# A Nanobody Against the Strands and Loops of an Aldolase

How does a binder cover nonpolar side chains while satisfying the backbone groups and charges beside them? This was the problem posed by a site on ketohydroxyglutarate aldolase from Actinomycetes, where methionine, leucine and isoleucine lay among polar and charged residues on a surface of strands and loops. The binders compared here were variants of a 120-residue nanobody. None was made or tested; all structures and binding effects were predicted.

Target sequence, possibly a single domain of the protein: MDQNIMVTVEDAHQERIKAVADQLRAAGMRVRQVLPTIGVITGTVPESHRDAIDNVGGVARVEEQEAPRVPPPDAEIQ

Starting nanobody: QLQLVESGGGLVQAGGSMRLSCAASGTTGRLIYGWHRQAPGKQRELVARIDGDYTHYDDSVKGRFTISRDNTKNTVYLQMNSLKVEDTAVYYCAALLLPHDESIPLEIYWGQGTQVTVSS

Computed backbone of the complex, before any changes:
């Protein structure tokens, strides 16, 4: 089961955050956005790889978010 | 609509102090804030970040600048001490609005900037 995570990096300089993003990918994260302006990397990771994310150098913290449950589109509008 | 308004800039002598403010309005969502600066002829660079209890500073300002937040006012501050001529720049507040729904792409919002000029 994939978890949505937001990773706060220690050093948001462009070279450093790119390296952290590459290491997160290697650890099993599917990176969606790299946001150097705020020092955040977002994406998904399988639960089996979640612990590996914490061990990536340059990671200050990791936050998990439950995927929102989106109701089916209202078909009667059709 | 999220709006960020910076204030507090001006002229200050080297060695002096100045406090910048960034007031956010138009949202009740969680915000992660950063201060950036852009000196003439240079690229905009990140100076400091704050998210809850987490803070991080660029090495060039560490020990001299302090970022803080008033949780009740949606306002973030940058206290700048021991200012140097090389701190002269337009300072911008940036914020990341964290949506509840991860299917929405994250957006960065910027203020219009406030000039800080440090004279020798």

Numbering is sequential along each chain and follows no antibody scheme. Each mutant was built on, and compared with, the best design up to that point, called the current lead.

## The middle of CDR3

In comparison to the starting design, the binder carrying p.His100Pro showed a large loss of predicted affinity. Binder His100 had made no lasting contact with the target, yet the mutant could not be placed reliably on the site. Contacts did not explain this, although proline restricts the backbone and may have distorted the loop.

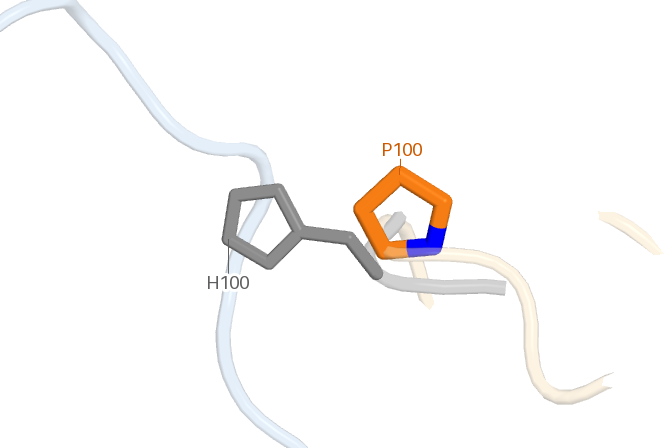
The p.His100Pro site, with the old side chain in gray and the new in orange; target residues, blue in the close-ups, are too distant to appear here. Here and below, any dashes link polar atoms that lie close in one sampled model; the text goes by what most predictions agree on, which may be fewer bonds.

What p.Glu102Pro did to predicted binding was improve it, and this mutant became the current lead. Binder Glu102 had formed a salt bridge with target Arg32 and rested against Asn4 and Pro68. Pro102 still touched target Asn4, met Gln65, Glu66 and Ala67, and hydrogen-bonded to Arg32 through its own backbone. The ring may have steadied a loop shape that suited this surface, outweighing the lost salt bridge.

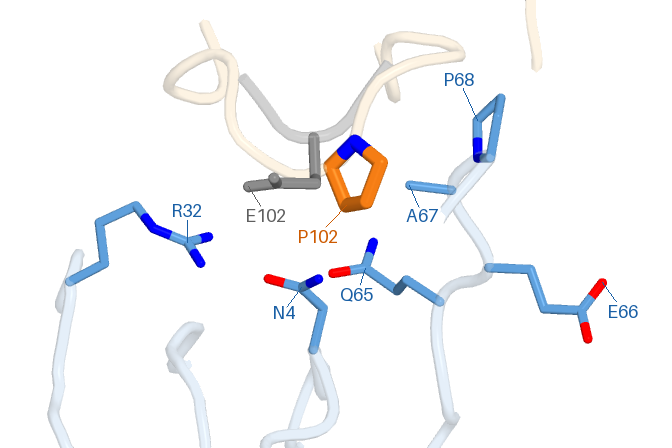
The p.Glu102Pro substitution with target Asn4, Arg32 and Gln65 through Pro68.

Carrying p.Pro102His, the binder was predicted to form a far weaker interaction than the current lead. No dependable complex emerged. Histidine lacks proline's backbone constraint, and its bulkier ring may have fitted poorly beside target Asn4 and Gln65.

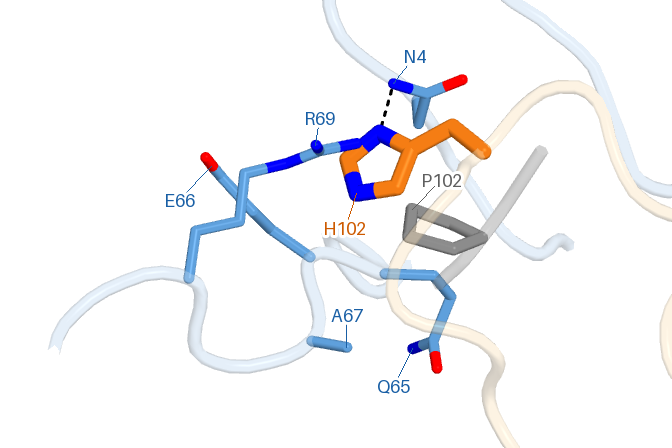
The p.Pro102His substitution with target Asn4, Gln65, Glu66, Ala67 and Arg69.

## CDR1 and CDR2

The pair p.Ile32Leu and p.Arg49His gave what was likely a far poorer binder, with no well-defined place on the target. In the current lead, Ile32 lay against target Met6 and Ile38, while Arg49 hydrogen-bonded to the backbone of target Val9, Glu10, Ile38 and Gly39. Histidine was probably too short to bridge those segments, but the effects of the two substitutions could not be separated.

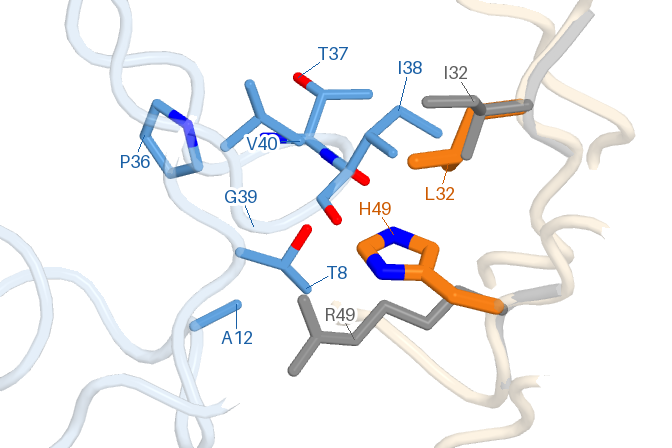
The p.Arg49His and p.Ile32Leu mutant overlaid on the earlier design's pose, with target Thr8, Ala12 and Pro36 through Val40.

Compared with the current lead, p.His56Phe was predicted to reduce affinity. Binder His56, in CDR2, had leaned on target Glu10 and hydrogen-bonded to its backbone, whereas the mutant's placement was uncertain. Phenylalanine offers a flat ring without nitrogen atoms, so losing that hydrogen bond was a plausible cause.

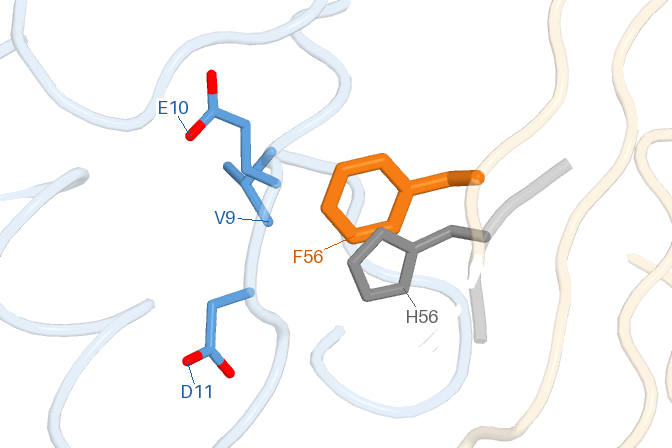
The p.His56Phe substitution beside target Val9, Glu10 and Asp11.

In comparison to the current lead, the binder carrying p.Arg30Tyr showed a steep drop in computed affinity. Binder Arg30, in CDR1, had formed a salt bridge with target Glu63 while lying near the like charge of target Arg61. Tyrosine removed both attraction and repulsion, and no convincing bound arrangement remained. The salt bridge may have been worth more than the repulsion cost.

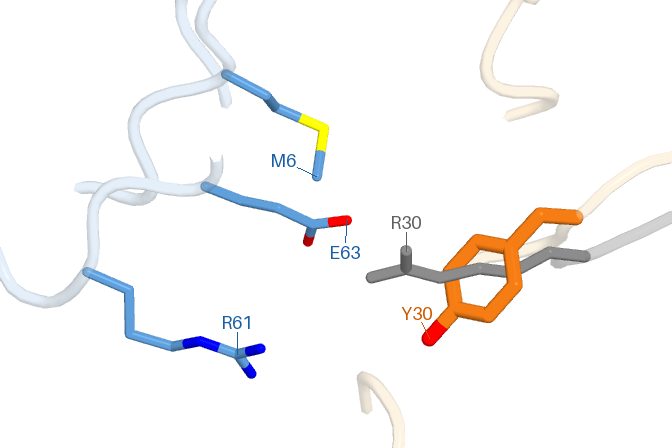
The p.Arg30Tyr mutant overlaid on the earlier design's pose, with target Met6, Arg61 and Glu63.

## CDR3 along the target's strands

What p.Leu98Ile did to predicted binding was essentially nothing, and it was not carried forward. Binder Leu98 had rested on target Met6, whereas Ile98 only grazed Met6 and Gln65. Elsewhere, binder Leu46 gained contact with target Ile38, binder Tyr54 left target Ala60, and binder Asp51 lost its backbone hydrogen bond to target Arg61. These changes may have roughly cancelled.

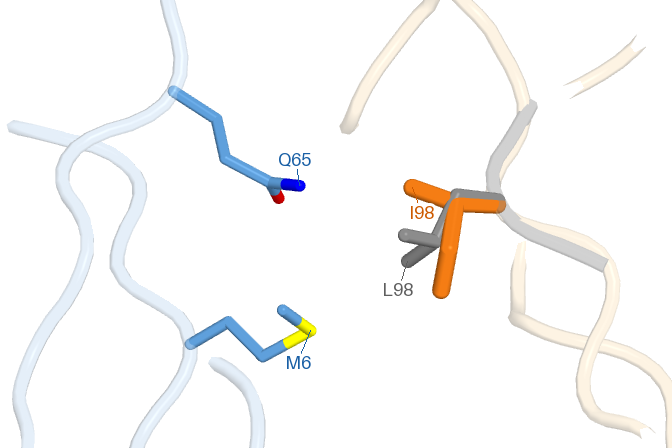
The p.Leu98Ile substitution with target Met6 and Gln65.

Carrying p.Ile108Tyr, the binder formed a much weaker modelled interaction than the current lead. Binder Ile108 had sat against target Thr37, and the mutant had no trustworthy fit to the site. There may have been too little room beside that target loop for a long aromatic side chain.

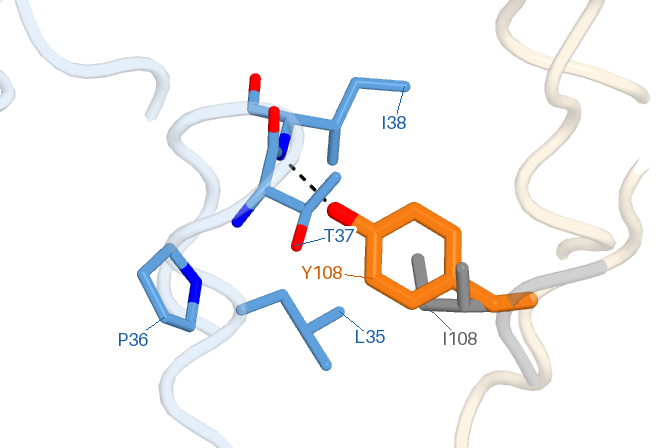
The p.Ile108Tyr substitution with target Leu35, Pro36, Thr37 and Ile38.

With p.Ser103Tyr, predicted binding was about on par with the current lead, so serine stayed. Binder Ser103 had only brushed target Arg32. Tyrosine lay against Arg32 and Asn4 and hydrogen-bonded to the latter, while the backbone hydrogen bond from binder Asp51 to target Arg61 disappeared. Added local contacts thus brought no clear net benefit.

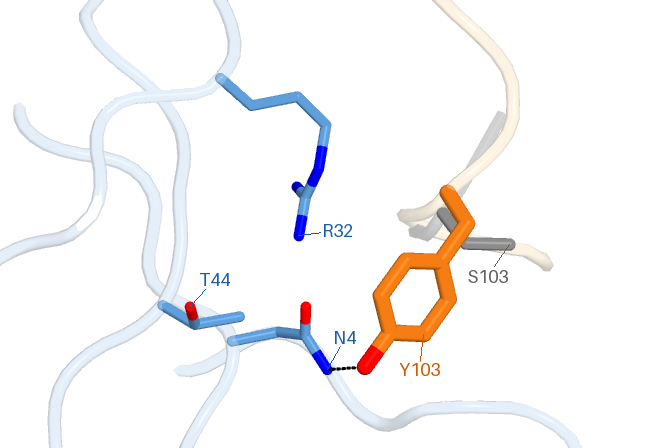
The p.Ser103Tyr substitution with target Asn4, Arg32 and Thr44.

Compared with the current lead, p.Leu106Asn was predicted to reduce affinity sharply. Binder Leu106 had covered target Leu35 and Thr42, with its backbone hydrogen-bonded to Gln33. The asparagine mutant could not be positioned with any certainty. Asparagine is close to leucine in size, which suggested that its polar amide was poorly suited to this largely nonpolar patch.

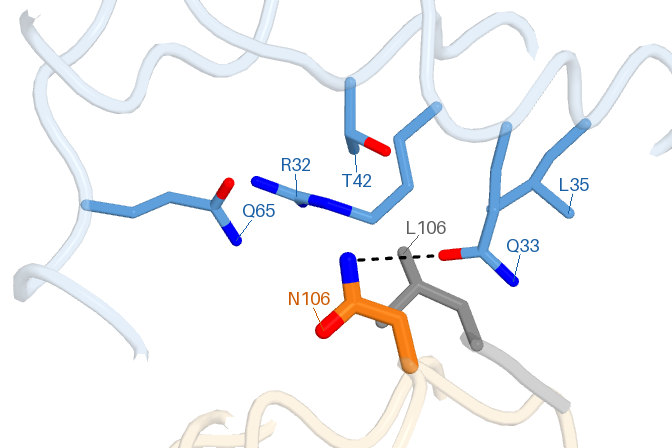
The p.Leu106Asn substitution with target Arg32, Gln33, Leu35, Thr42 and Gln65.

In comparison to the current lead, the binder carrying p.Leu98Val showed a large gain in predicted affinity and took its place. Val98 gave up leucine's contact with target Met6 and scarcely reached Gln65. Binder Leu46 now met target Ile38, and binder Ile108 met target Leu35. Meanwhile, binder Asp51 lost its backbone hydrogen bond to target Arg61, and binder Tyr54 and His56 lost their packing against target Ala60 and Glu10, respectively.

The smaller side chain may have let the binder settle more closely around target Leu35 and Ile38. However, isoleucine had produced many of the same shifts without a gain, so the contacts explained this result only in part.

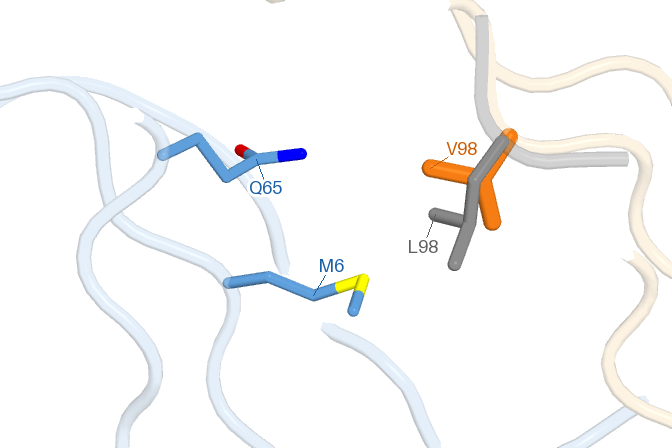
The p.Leu98Val substitution with target Met6 and Gln65.

## The CDRs around target Thr8, Leu35 and Ile38

What p.Tyr33Arg and p.Leu106Trp together did to predicted binding was reduce it greatly, leaving no reliable complex. Binder Tyr33, in CDR1, had only skimmed target Ile38, while Leu106 had contacted target Leu35 and Thr42. Either a new charge near a nonpolar surface or the bulk of tryptophan could have been responsible.

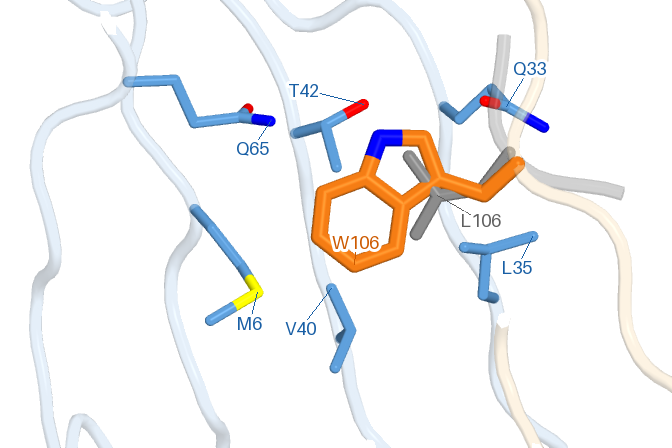
The p.Leu106Trp substitution with target Met6, Gln33, Leu35, Val40, Thr42 and Gln65.

Carrying p.Tyr54Glu, the binder was expected to interact far more weakly than the current lead. Binder Tyr54, in CDR2, had lain across target Thr8 and Arg61. Glutamate kept only the Arg61 contact and formed no salt bridge despite its opposite charge. Binder Arg49 also lost its hydrogen bond to the backbone of target Glu10. The broad ring had probably helped to seat CDR2.

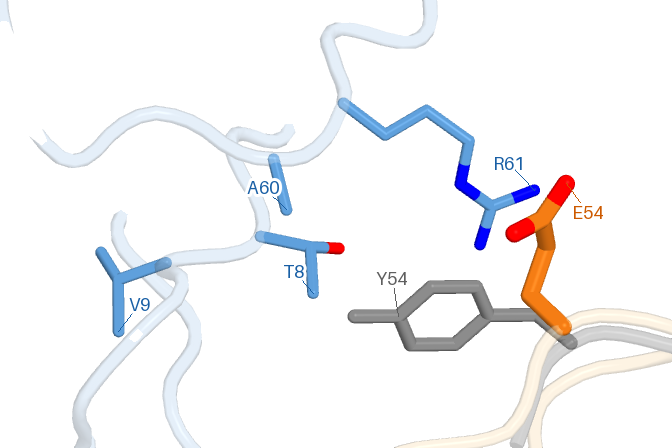
The p.Tyr54Glu substitution with target Thr8, Val9, Ala60 and Arg61.

The substitution p.Arg49Glu gave a binder predicted to be far poorer than the current lead, with no settled position on the target. Binder Arg49 had touched target Ile38 and hydrogen-bonded to the backbone there and at Val9, Glu10 and Gly39. Arginine can donate hydrogen bonds to carbonyl oxygens, whereas a carboxylate cannot and would probably have repelled them.

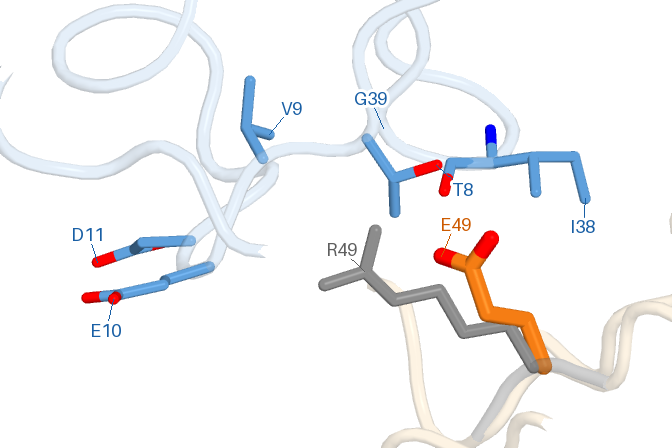
The p.Arg49Glu mutant overlaid on the earlier design's pose, with target Thr8 through Asp11, Ile38 and Gly39.

Compared with the current lead, p.Arg49Tyr was predicted to reduce affinity severely. The bound arrangement was again unresolved. Tyrosine is long and can donate a hydrogen bond, but its lone hydroxyl presumably could not replace arginine's network with the target backbone.

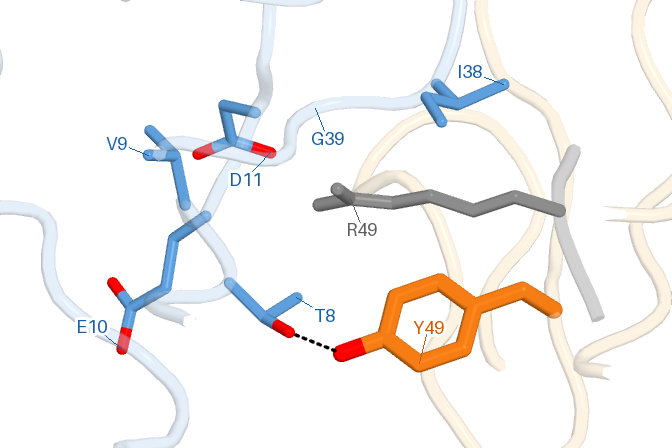
The p.Arg49Tyr substitution with target Thr8 through Asp11, Ile38 and Gly39.

In comparison to the current lead, the binder carrying p.Tyr33Phe and p.Leu106Tyr showed a gain in predicted affinity, and both substitutions were kept. Binder Phe33, like tyrosine before it, only just reached target Ile38. Binder Tyr106 retained the contact with target Thr42 and the backbone hydrogen bond to Gln33, but lay against Met6 in place of Leu35. Binder Arg49 and Ile108 lost their packing against target Ile38 and Leu35, respectively. Aromatic rings often pair well with methionine, so Tyr106 may have helped, but neither substitution was examined alone.

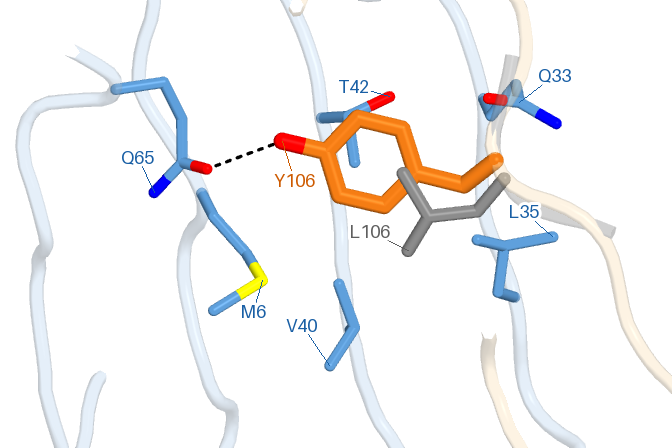
The p.Leu106Tyr substitution with target Met6, Gln33, Leu35, Val40, Thr42 and Gln65.

What p.Phe33Leu and p.Arg49Ser did to modelled binding was weaken it greatly. The nanobody adopted a different pose, in which Leu33 had no persistent partner and binder Ser49 hydrogen-bonded to target His49, outside the original site. Loss of arginine's bonds to the target backbone was a likely cause, given the other mutants at that position, although Leu33 may have contributed.

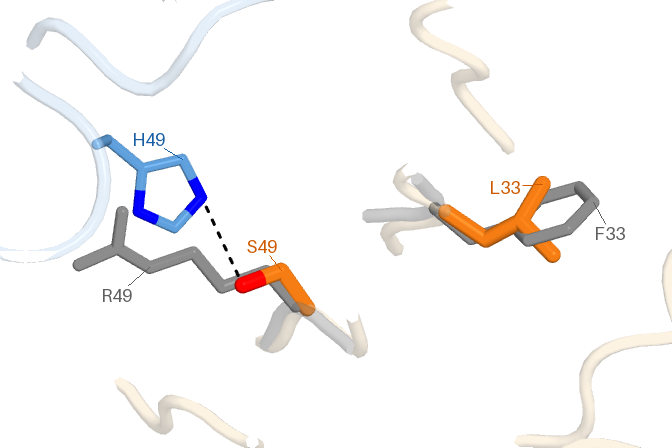
The p.Arg49Ser and p.Phe33Leu substitutions with target His49, the old binder overlaid on the new pose.

Carrying p.Tyr106Ser, the binder formed a weaker predicted interaction than the current lead. Serine preserved the backbone hydrogen bond to target Gln33 but no longer reached Met6 or Thr42. This suggested that the side chain's packing mattered in addition to the backbone bond.

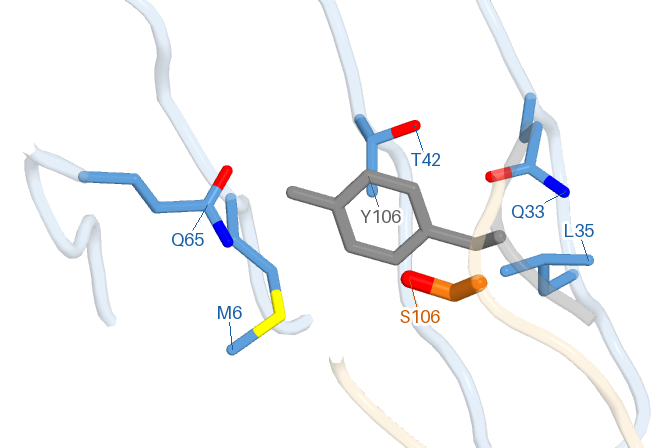
The p.Tyr106Ser substitution with target Met6, Gln33, Leu35, Thr42 and Gln65.

## The whole interface

The best design combined p.Tyr33Phe, p.Leu98Val, p.Glu102Pro and p.Leu106Tyr. It was predicted to bind far better than the start, and its interface was modelled with confidence.

Final nanobody: QLQLVESGGGLVQAGGSMRLSCAASGTTGRLIFGWHRQAPGKQRELVARIDGDYTHYDDSVKGRFTISRDNTKNTVYLQMNSLKVEDTAVYYCAALLVPHDPSIPYEIYWGQGTQVTVSS

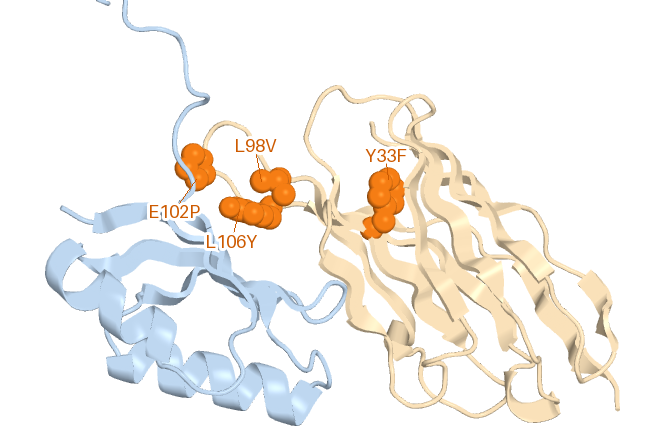
The final complex, with the target in pale blue, the binder in pale orange and the side chains that differ from the start as orange spheres.

On the polar side of the site, the predictions favored side chains that could hydrogen-bond to the target backbone, above all binder Arg49, supported by His56. They also favored binder Arg30 opposite target Glu63, and the aromatic Tyr54 over target Thr8, Ala60 and Arg61. Binder Asp51 added a salt bridge to target Arg61, though it was never varied.

In CDR3, the predictions favored a small, branched valine at 98, proline at 102, a compact isoleucine at 108, and a substantial nonpolar surface at 106, best supplied by tyrosine in combination with Phe33. Binder Ile32, His36, Leu46, Leu96 and Trp110 completed the cover over the region around target Thr37 and Ile38, but their individual contributions were not isolated.

The changes to avoid, according to the predictions, were any of the replacements tried for binder Arg49, proline at 100, histidine at 102, tyrosine at 30 or 108, glutamate at 54, phenylalanine at 56, and small polar side chains at 106.